# Interface swaps in a minibinder against a Streptomyces acyl carrier protein

The target is an acyl carrier protein from Streptomyces, one of a family that carries growing acyl chains between biosynthetic enzymes. Its binding site is a mostly helical hydrophobic patch with polar and charged edges.

Target sequence: MKAEYGNEADRTAALIEIWREVLGPQHLDEDSDLFEAGGASMHVLEIVGRVSEVMDVNVRLRQIFEYSTPKSLSVFLGASQLQSER

Starting design, a 91-residue minibinder: MSREEKIEKIMKKFKVSDKLEPIYLFASKLLEEMENEDDELSEEIYDAIEDFADVKIEKYENGEIDEEEFDRLIKDFDRKLIEIVKRYRRQ

Folding the sequences together gives this model.
Amino acid sequence: MKAEYGNEADRTAALIEIWREVLGPQHLDEDSDLFEAGGASMHVLEIVGRVSEVMDVNVRLRQIFEYSTPKSLSVFLGASQLQSER
Amino acid sequence: MSREEKIEKIMKKFKVSDKLEPIYLFASKLLEEMENEDDELSEEIYDAIEDFADVKIEKYENGEIDEEEFDRLIKDFDRKLIEIVKRYRRQ
Repeated sequence: MKAEYGNEADRTAALIEIWREVLGPQHLDEDSDLFEAGGASMHVLEIVGRVSEVMDVNVRLRQIFEYSTPKSLSVFLGASQLQSER
Repeated sequence: MSREEKIEKIMKKFKVSDKLEPIYLFASKLLEEMENEDDELSEEIYDAIEDFADVKIEKYENGEIDEEEFDRLIKDFDRKLIEIVKRYRRQ
């Protein structure tokens, strides 16, 4: 994962922006569930693609269902990075 | 009918609308990720894809439903796939 996303707050802010880019300019925050906000299959594909590219990580489709808010995905990515670096 | 023949048949039918392509790509990538893990989830996804192709796409191609109704069915199909995955996420 790129060093600029090692901080959870910075990572969460970036994920909120990705949610906004994919879903459109609605009121989204760290707790906004992708599917409750109107996300469909194409939005899941776009989220996975953008997160993987922007942060240089490997994200699977099912992980977006399991971690479907910016905050929950941010926490998951941070936990995965710590295991990798240790 | 073999698995390869079923997949090829479904792919041809989904080309009827550009709106179906991202849904099919999502389902295909999801099945690939789960190929050796969740047989029930995979089977439900396959069944949903096959049912849409054999029933809803067929009716659209035959002129039995118009484009507005077909667009609505496409959205319902997308939602159905999302809900299937959500159910298995909880297990």

Helix 2 of the binder lies across target S41, M42, V44, L45, L61 and F65 and reaches R60 and R62. Helix 4 meets target F35, S41, F65 and E66.

All structures and effects on binding come from computation rather than experiment. Each mutant is made from, and compared with, the baseline, meaning the best design so far. Swaps are always in the binder, and target residues are marked as such.

## 1. L30Y + E33W + V85P

Predicted affinity after L30Y + E33W + V85P stands far below that of the baseline. W33 still touches target L61 but loses the glutamate's hydrogen bond to its backbone. Y30 and P85 keep their respective contacts with target L61 and F65, although proline may distort helix 4. The starting design remains the baseline.

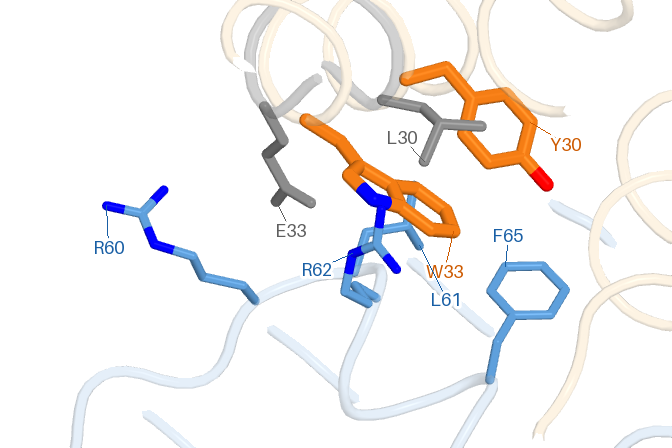
E33W and L30Y beside target R60, L61, R62 and F65, with old side chains gray, new ones orange and target residues blue. The close-ups each come from a single predicted structure, whose polar contacts are dashed; a bond that most other predictions lack is treated as absent in the text.

## 2. E33V + L41S + I82F

The E33V + L41S + I82F variant is predicted to bind much less avidly than the baseline. V33 cannot supply the side-chain hydrogen bond to target L61 and rests against target R62 and F65 instead. The larger F82 leaves target F65 and reaches target G39, A40 and V44, suggesting a shifted fit. Binder position 41 has little contact to lose.

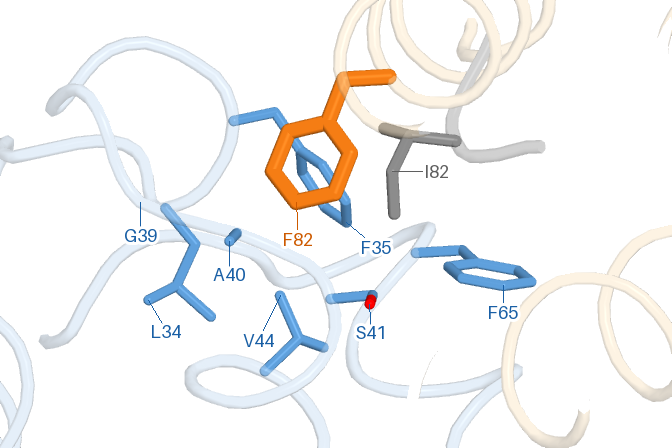
I82F among target L34, F35, G39, A40, S41, V44 and F65.

## 3. K9E + K29A + M34L

K9E + K29A + M34L brings a large impairment in computed binding. L34 lacks the methionine's contact with target R62, while A29 still touches target L61 and position 9 lies off the interface. These modest changes do not explain so large a drop.

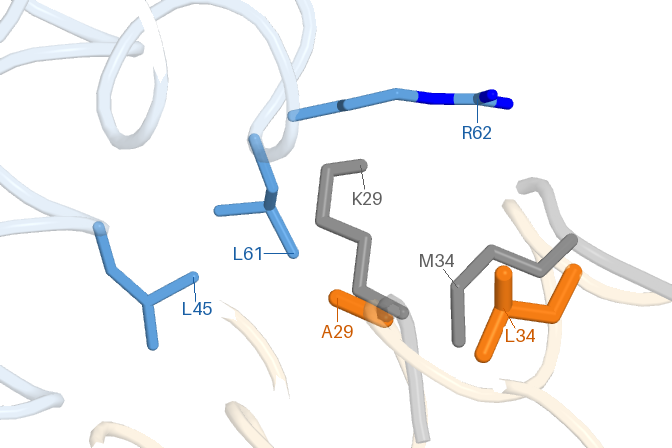
K29A and M34L near target L45, L61 and R62.

## 4. I7V + M34L + D78E

For the I7V + M34L + D78E variant, predicted affinity falls relative to the baseline. D78, on helix 4, hydrogen-bonds to both the backbone and side chain of target S41. E78 keeps both bonds, though its extra methylene may make the fit less favorable. L34 only grazes target R62, and position 7 makes no lasting contact.

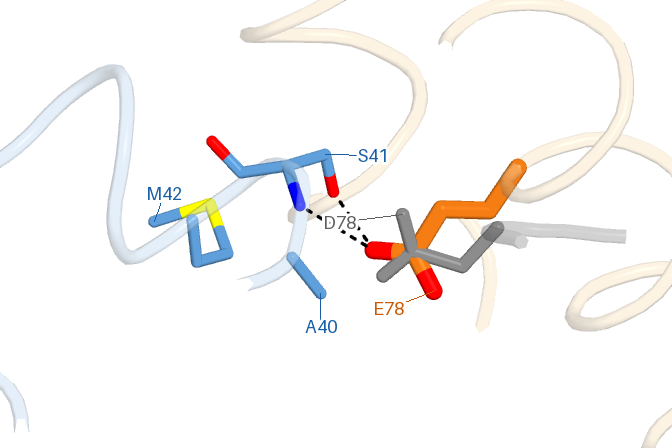
D78E beside target A40, S41 and M42.

## 5. P22Y + F26L + E33Q

Computed affinity after P22Y + F26L + E33Q stands far below the baseline's. Y22 stays on target M42, and L26 loses target V44 while keeping the ring's other partners. Q33 preserves the hydrogen bond to the target L61 backbone but removes a negative charge beside target R60, a possible cost that this combination cannot isolate.

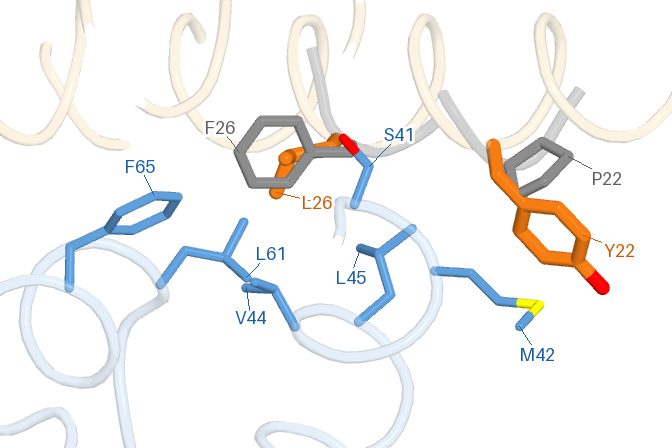
F26L and P22Y with target S41, M42, V44, L45, L61 and F65.

## 6. K29R + D78E + K86G

The K29R + D78E + K86G variant is expected to bind far more weakly than the baseline. R29 gains contact with target L45 and a hydrogen bond to the target V59 backbone, and E78 holds target S41. However, G86 gives up nearly all the lysine's packing on target F35 and F65. Nearby I82 and R89 also lose contacts, so glycine may loosen helix 4.

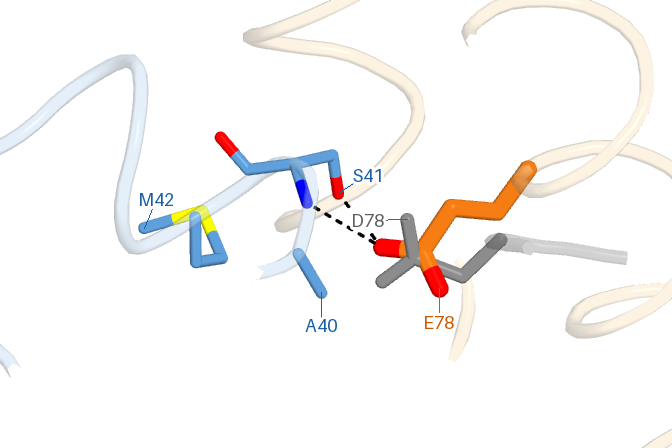
D78E facing target A40, S41 and M42.

## 7. F26Y + L30F + I82A

F26Y + L30F + I82A is predicted to impair binding severely. The complex cannot be modelled reliably, so the new contacts are unknown. All three original side chains cover the hydrophobic patch, where an added hydroxyl, a bulkier ring or the gap left by alanine could each spoil the fit.

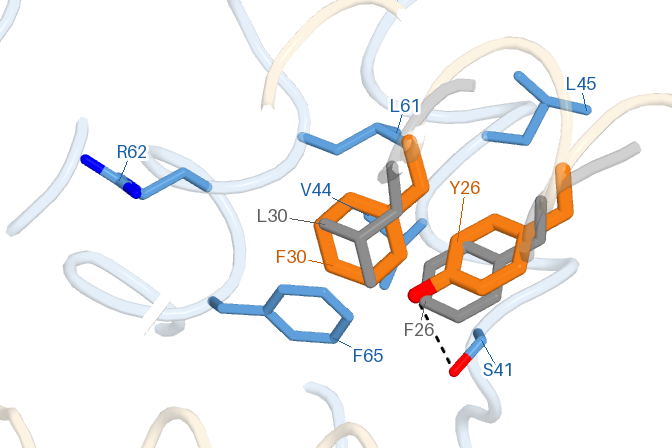
F26Y and L30F with target S41, V44, L45, L61, R62 and F65.

## 8. P22G + I23P + D78N

For P22G + I23P + D78N, computed affinity falls steeply from the baseline, and the binder's placement is uncertain. Glycine followed by proline may destabilize the early part of helix 2, while N78 removes the charge from the group that bonds to target S41.

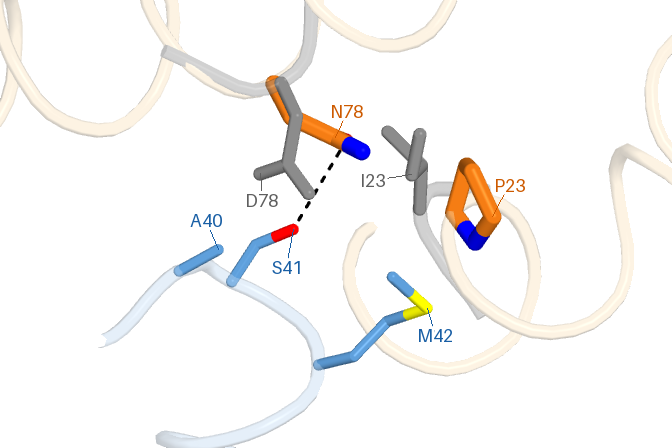
D78N and I23P near target A40, S41 and M42.

## 9. M34L + K86R + R89M

Predicted affinity after M34L + K86R + R89M stands above that of the baseline. R86 keeps the packing on target F35 and F65 and adds a salt bridge to target D33, plausibly through arginine's longer reach. M89 loses a hydrogen bond to the target F65 backbone but now lies against target R62 as well as F65 and E66. Since L34 only brushes target R62, the helix 4 swaps seem the likelier source of the gain. All three swaps enter the new baseline.

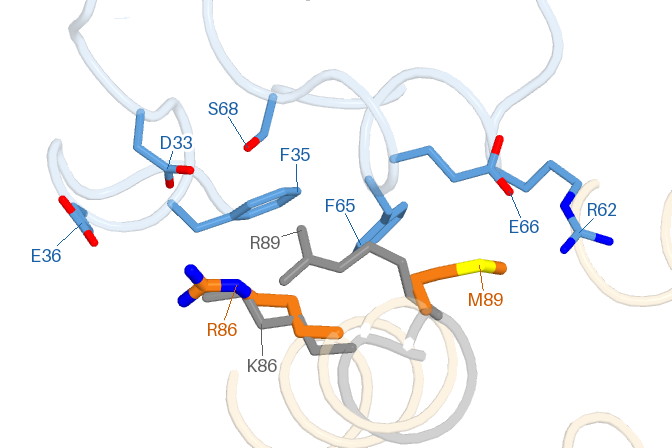
R89M and K86R with target D33, F35, E36, R62, F65, E66 and S68.

## 10. K29Y + D78E + R86Y

The K29Y + D78E + R86Y variant is expected to bind much less avidly than the new baseline, and no dependable structure emerges. Tyrosine cannot replace the R86 salt bridge to target D33. E78 also lengthens the partner of target S41, and Y29 adds bulk at a position that faces target L61 in the baseline.

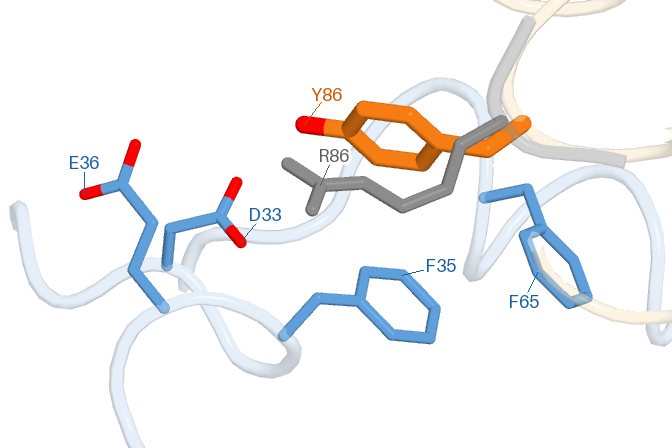
R86Y with target D33, F35, E36 and F65.

## 11. D66S + D78Q + M89R

D66S + D78Q + M89R brings a severe loss of predicted binding, with no trustworthy model of its contacts. Q78 is longer than the aspartate that holds target S41 and lacks its charge, while R89 reverses one swap from mutant 9. Either could contribute. D66 sits in a binder loop with no stable target contact.

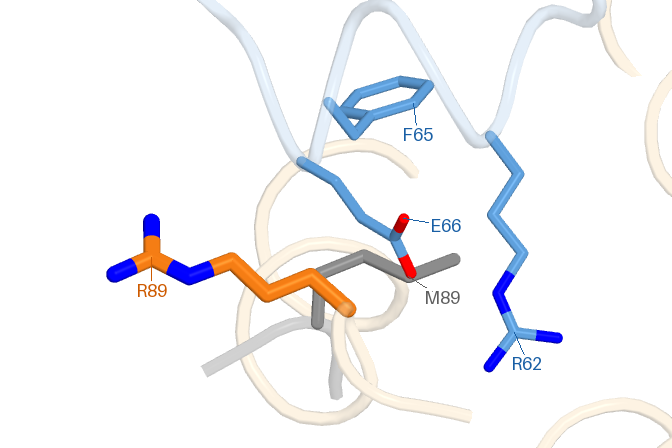
M89R with target R62, F65 and E66.

## 12. F26L + K29G + A48M

For the F26L + K29G + A48M variant, predicted affinity rises relative to the baseline. L26 keeps target S41, V44, L61 and F65, while binder L25 takes over the contact with target L45. G29 scarcely reaches target L61, and M48 lies off the interface on helix 3. P22 gains target S41 and L30 gains target R62, suggesting that smaller side chains let helix 2 settle differently. F26L also appears in the unfavorable mutant 5, so it does not guarantee a gain. All three swaps join the baseline.

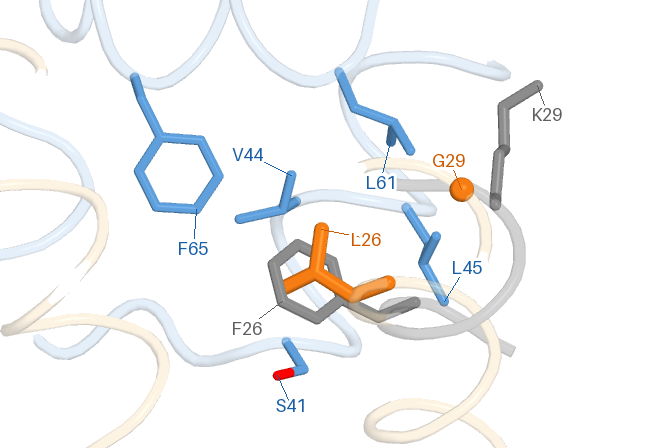
F26L and K29G with target S41, V44, L45, L61 and F65.

## 13. G29M + D78N + M89G

Modelled affinity after G29M + D78N + M89G stands far below the updated baseline's. G89 loses almost all of methionine's packing on target R62, F65 and E66. N78 keeps both hydrogen bonds to target S41, though a neutral amide may make them weaker. M29 reaches target L45 and L61, but L25 and L30 lose their recently gained contacts.

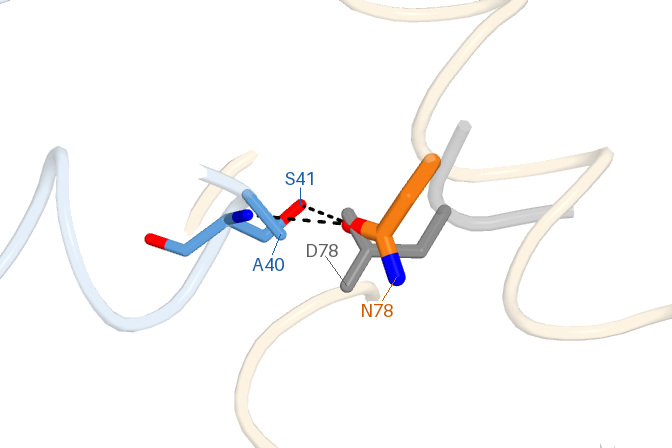
D78N beside target A40 and S41.

## 14. L25T + G29S + E33D

The L25T + G29S + E33D variant is predicted to bind less avidly than the baseline. In the baseline, E33 forms a salt bridge with target R60 and hydrogen-bonds to the backbone of target L61 and R62. Aspartate keeps the bridge but loses those bonds, suggesting that reach matters alongside charge. T25 still meets target L45, and S29 remains marginal.

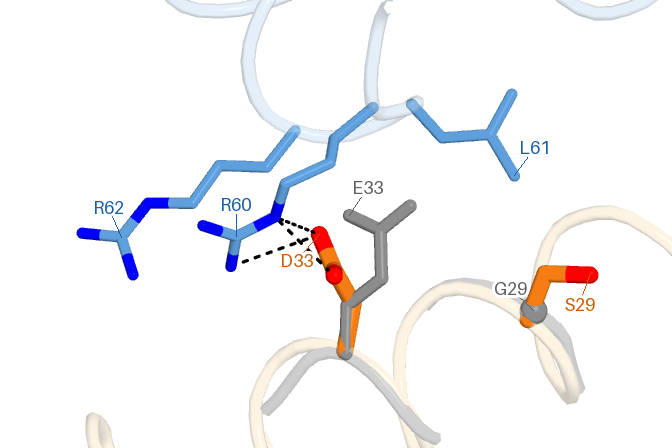
E33D and G29S beside target R60, L61 and R62.

## 15. D78T + R86K + R90Y

D78T + R86K + R90Y is predicted to impair binding greatly. T78 bonds to the side chain of target S41 but no longer to its backbone. Baseline R86 bridges to both target D33 and E36, whereas K86 keeps only the first bridge and also leaves target F65. Both losses may matter. Position 90 has no lasting contact before or after.

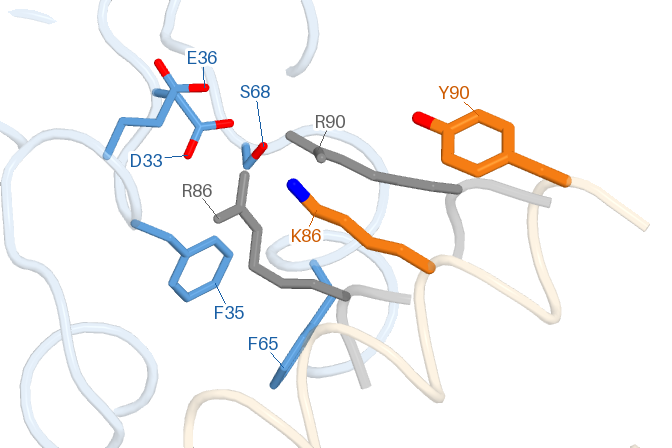
R86K and R90Y with target D33, F35, E36, F65 and S68.

## 16. I23L + L34W + R86S

For I23L + L34W + R86S, expected affinity falls relative to the baseline. The short S86 loses both salt bridges and most of its packing on target F35 and F65. W34 now rests on target R62, and E33 gains a salt bridge to that residue, which may partly compensate. L23 stays at the fringe of target S41.

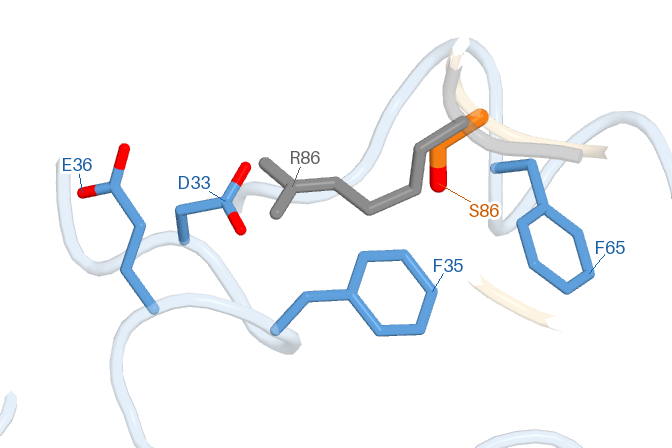
R86S with target D33, F35, E36 and F65.

## 17. M11K + P22I + D66S

Predicted affinity after M11K + P22I + D66S stands about level with the baseline's. I22 loses target S41 but keeps target M42, so another nonpolar side chain appears acceptable here. Positions 11 and 66 remain off the interface, and the apparent tolerance of D66S points toward the other swaps in mutant 11. The baseline is retained.

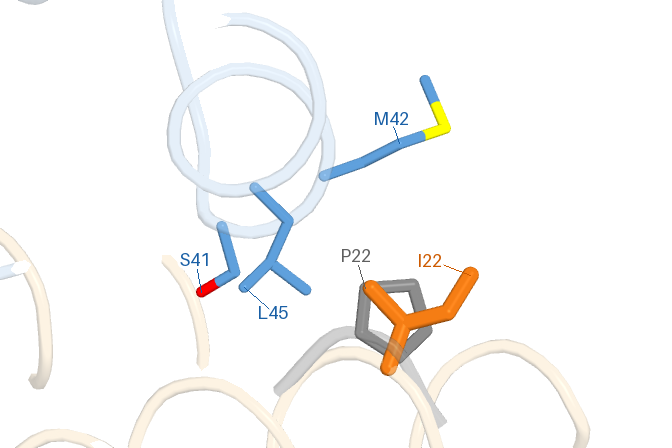
P22I near target S41, M42 and L45.

## 18. E37Q + D78N + R86Y

The E37Q + D78N + R86Y variant is expected to bind far less avidly than the baseline. In a binder loop, Q37 trades salt bridges with target R60 and R62 for a hydrogen bond to the latter. Y86 similarly exchanges its bridges for a hydrogen bond to target D33, and leaves target F65. N78 still bonds to target S41. Together, the changes suggest that neutral groups substitute poorly for these charges.

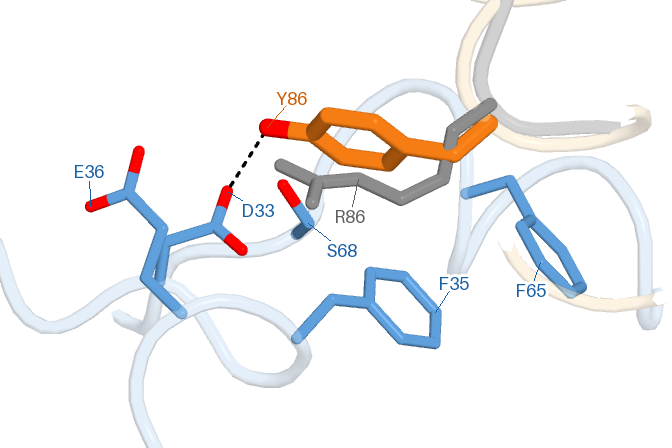
R86Y with target D33, F35, E36, F65 and S68.

## 19. K13R + D71Q + V85I

K13R + D71Q + V85I is roughly a wash for predicted binding. I85 rests on target F65 as valine does, and its extra carbon finds no new partner. Positions 13 and 71 make no sustained target contact. These swaps are not carried forward.

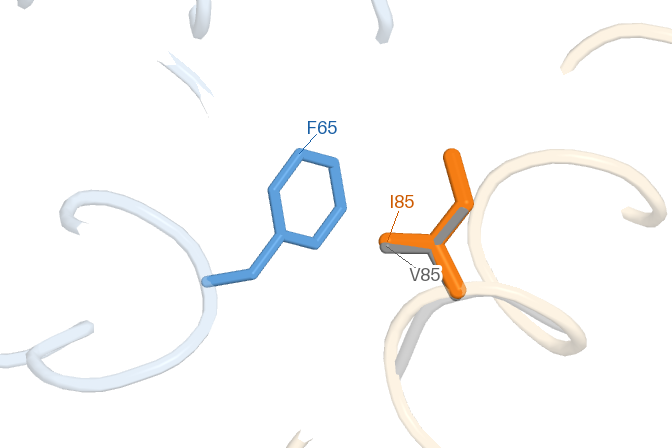
V85I against target F65.

## The final design and what the target favors

Mutant 12 is the best design overall, with predicted binding far better than that of the start. It carries F26L + K29G + M34L + A48M + K86R + R89M.

Final sequence: MSREEKIEKIMKKFKVSDKLEPIYLLASGLLEELENEDDELSEEIYDMIEDFADVKIEKYENGEIDEEEFDRLIKDFDRKLIEIVRRYMRQ

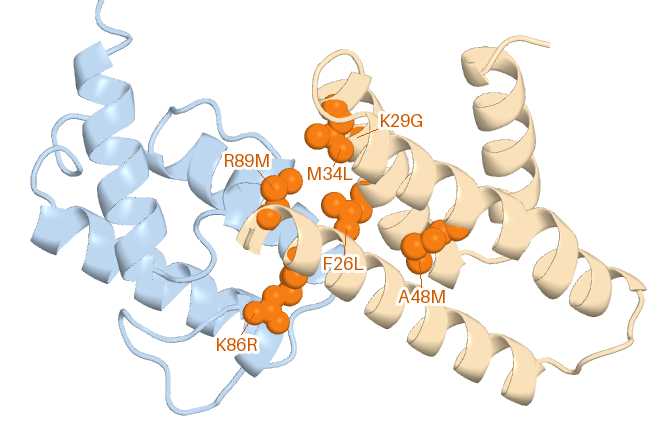
The final complex, with the target pale blue, the binder pale orange and side chains that differ from the start shown as orange spheres.

The predictions favor a hydrophobic center bordered by well-placed charges, although the swaps come in groups and each position's role is an inference. In the center, aliphatic L25, L26, L30, I82 and V85 cover target F35, V44, L45, L61 and F65, and M89 extends the packing to target R62 and E66. Isoleucine appears tolerated at binder positions 22 and 85, and position 29 can do without a side chain.

At the edges, the predictions favor aspartate at binder position 78 against target S41, and glutamate at 33 to reach both target R60 and the backbone of target L61 and R62. Every mutant that replaces either fares worse. The predictions also favor an acid at 37 for target R60 and R62, and arginine at 86, which lies across target F35 and F65 while pairing with target D33 and E36.

The changes to avoid are neutralizing or resizing these charged residues, cutting back positions 86 or 89, and introducing proline into the contact helices. Aromatic rings at binder positions 30 or 82 likewise appear only in mutants predicted to bind much more weakly.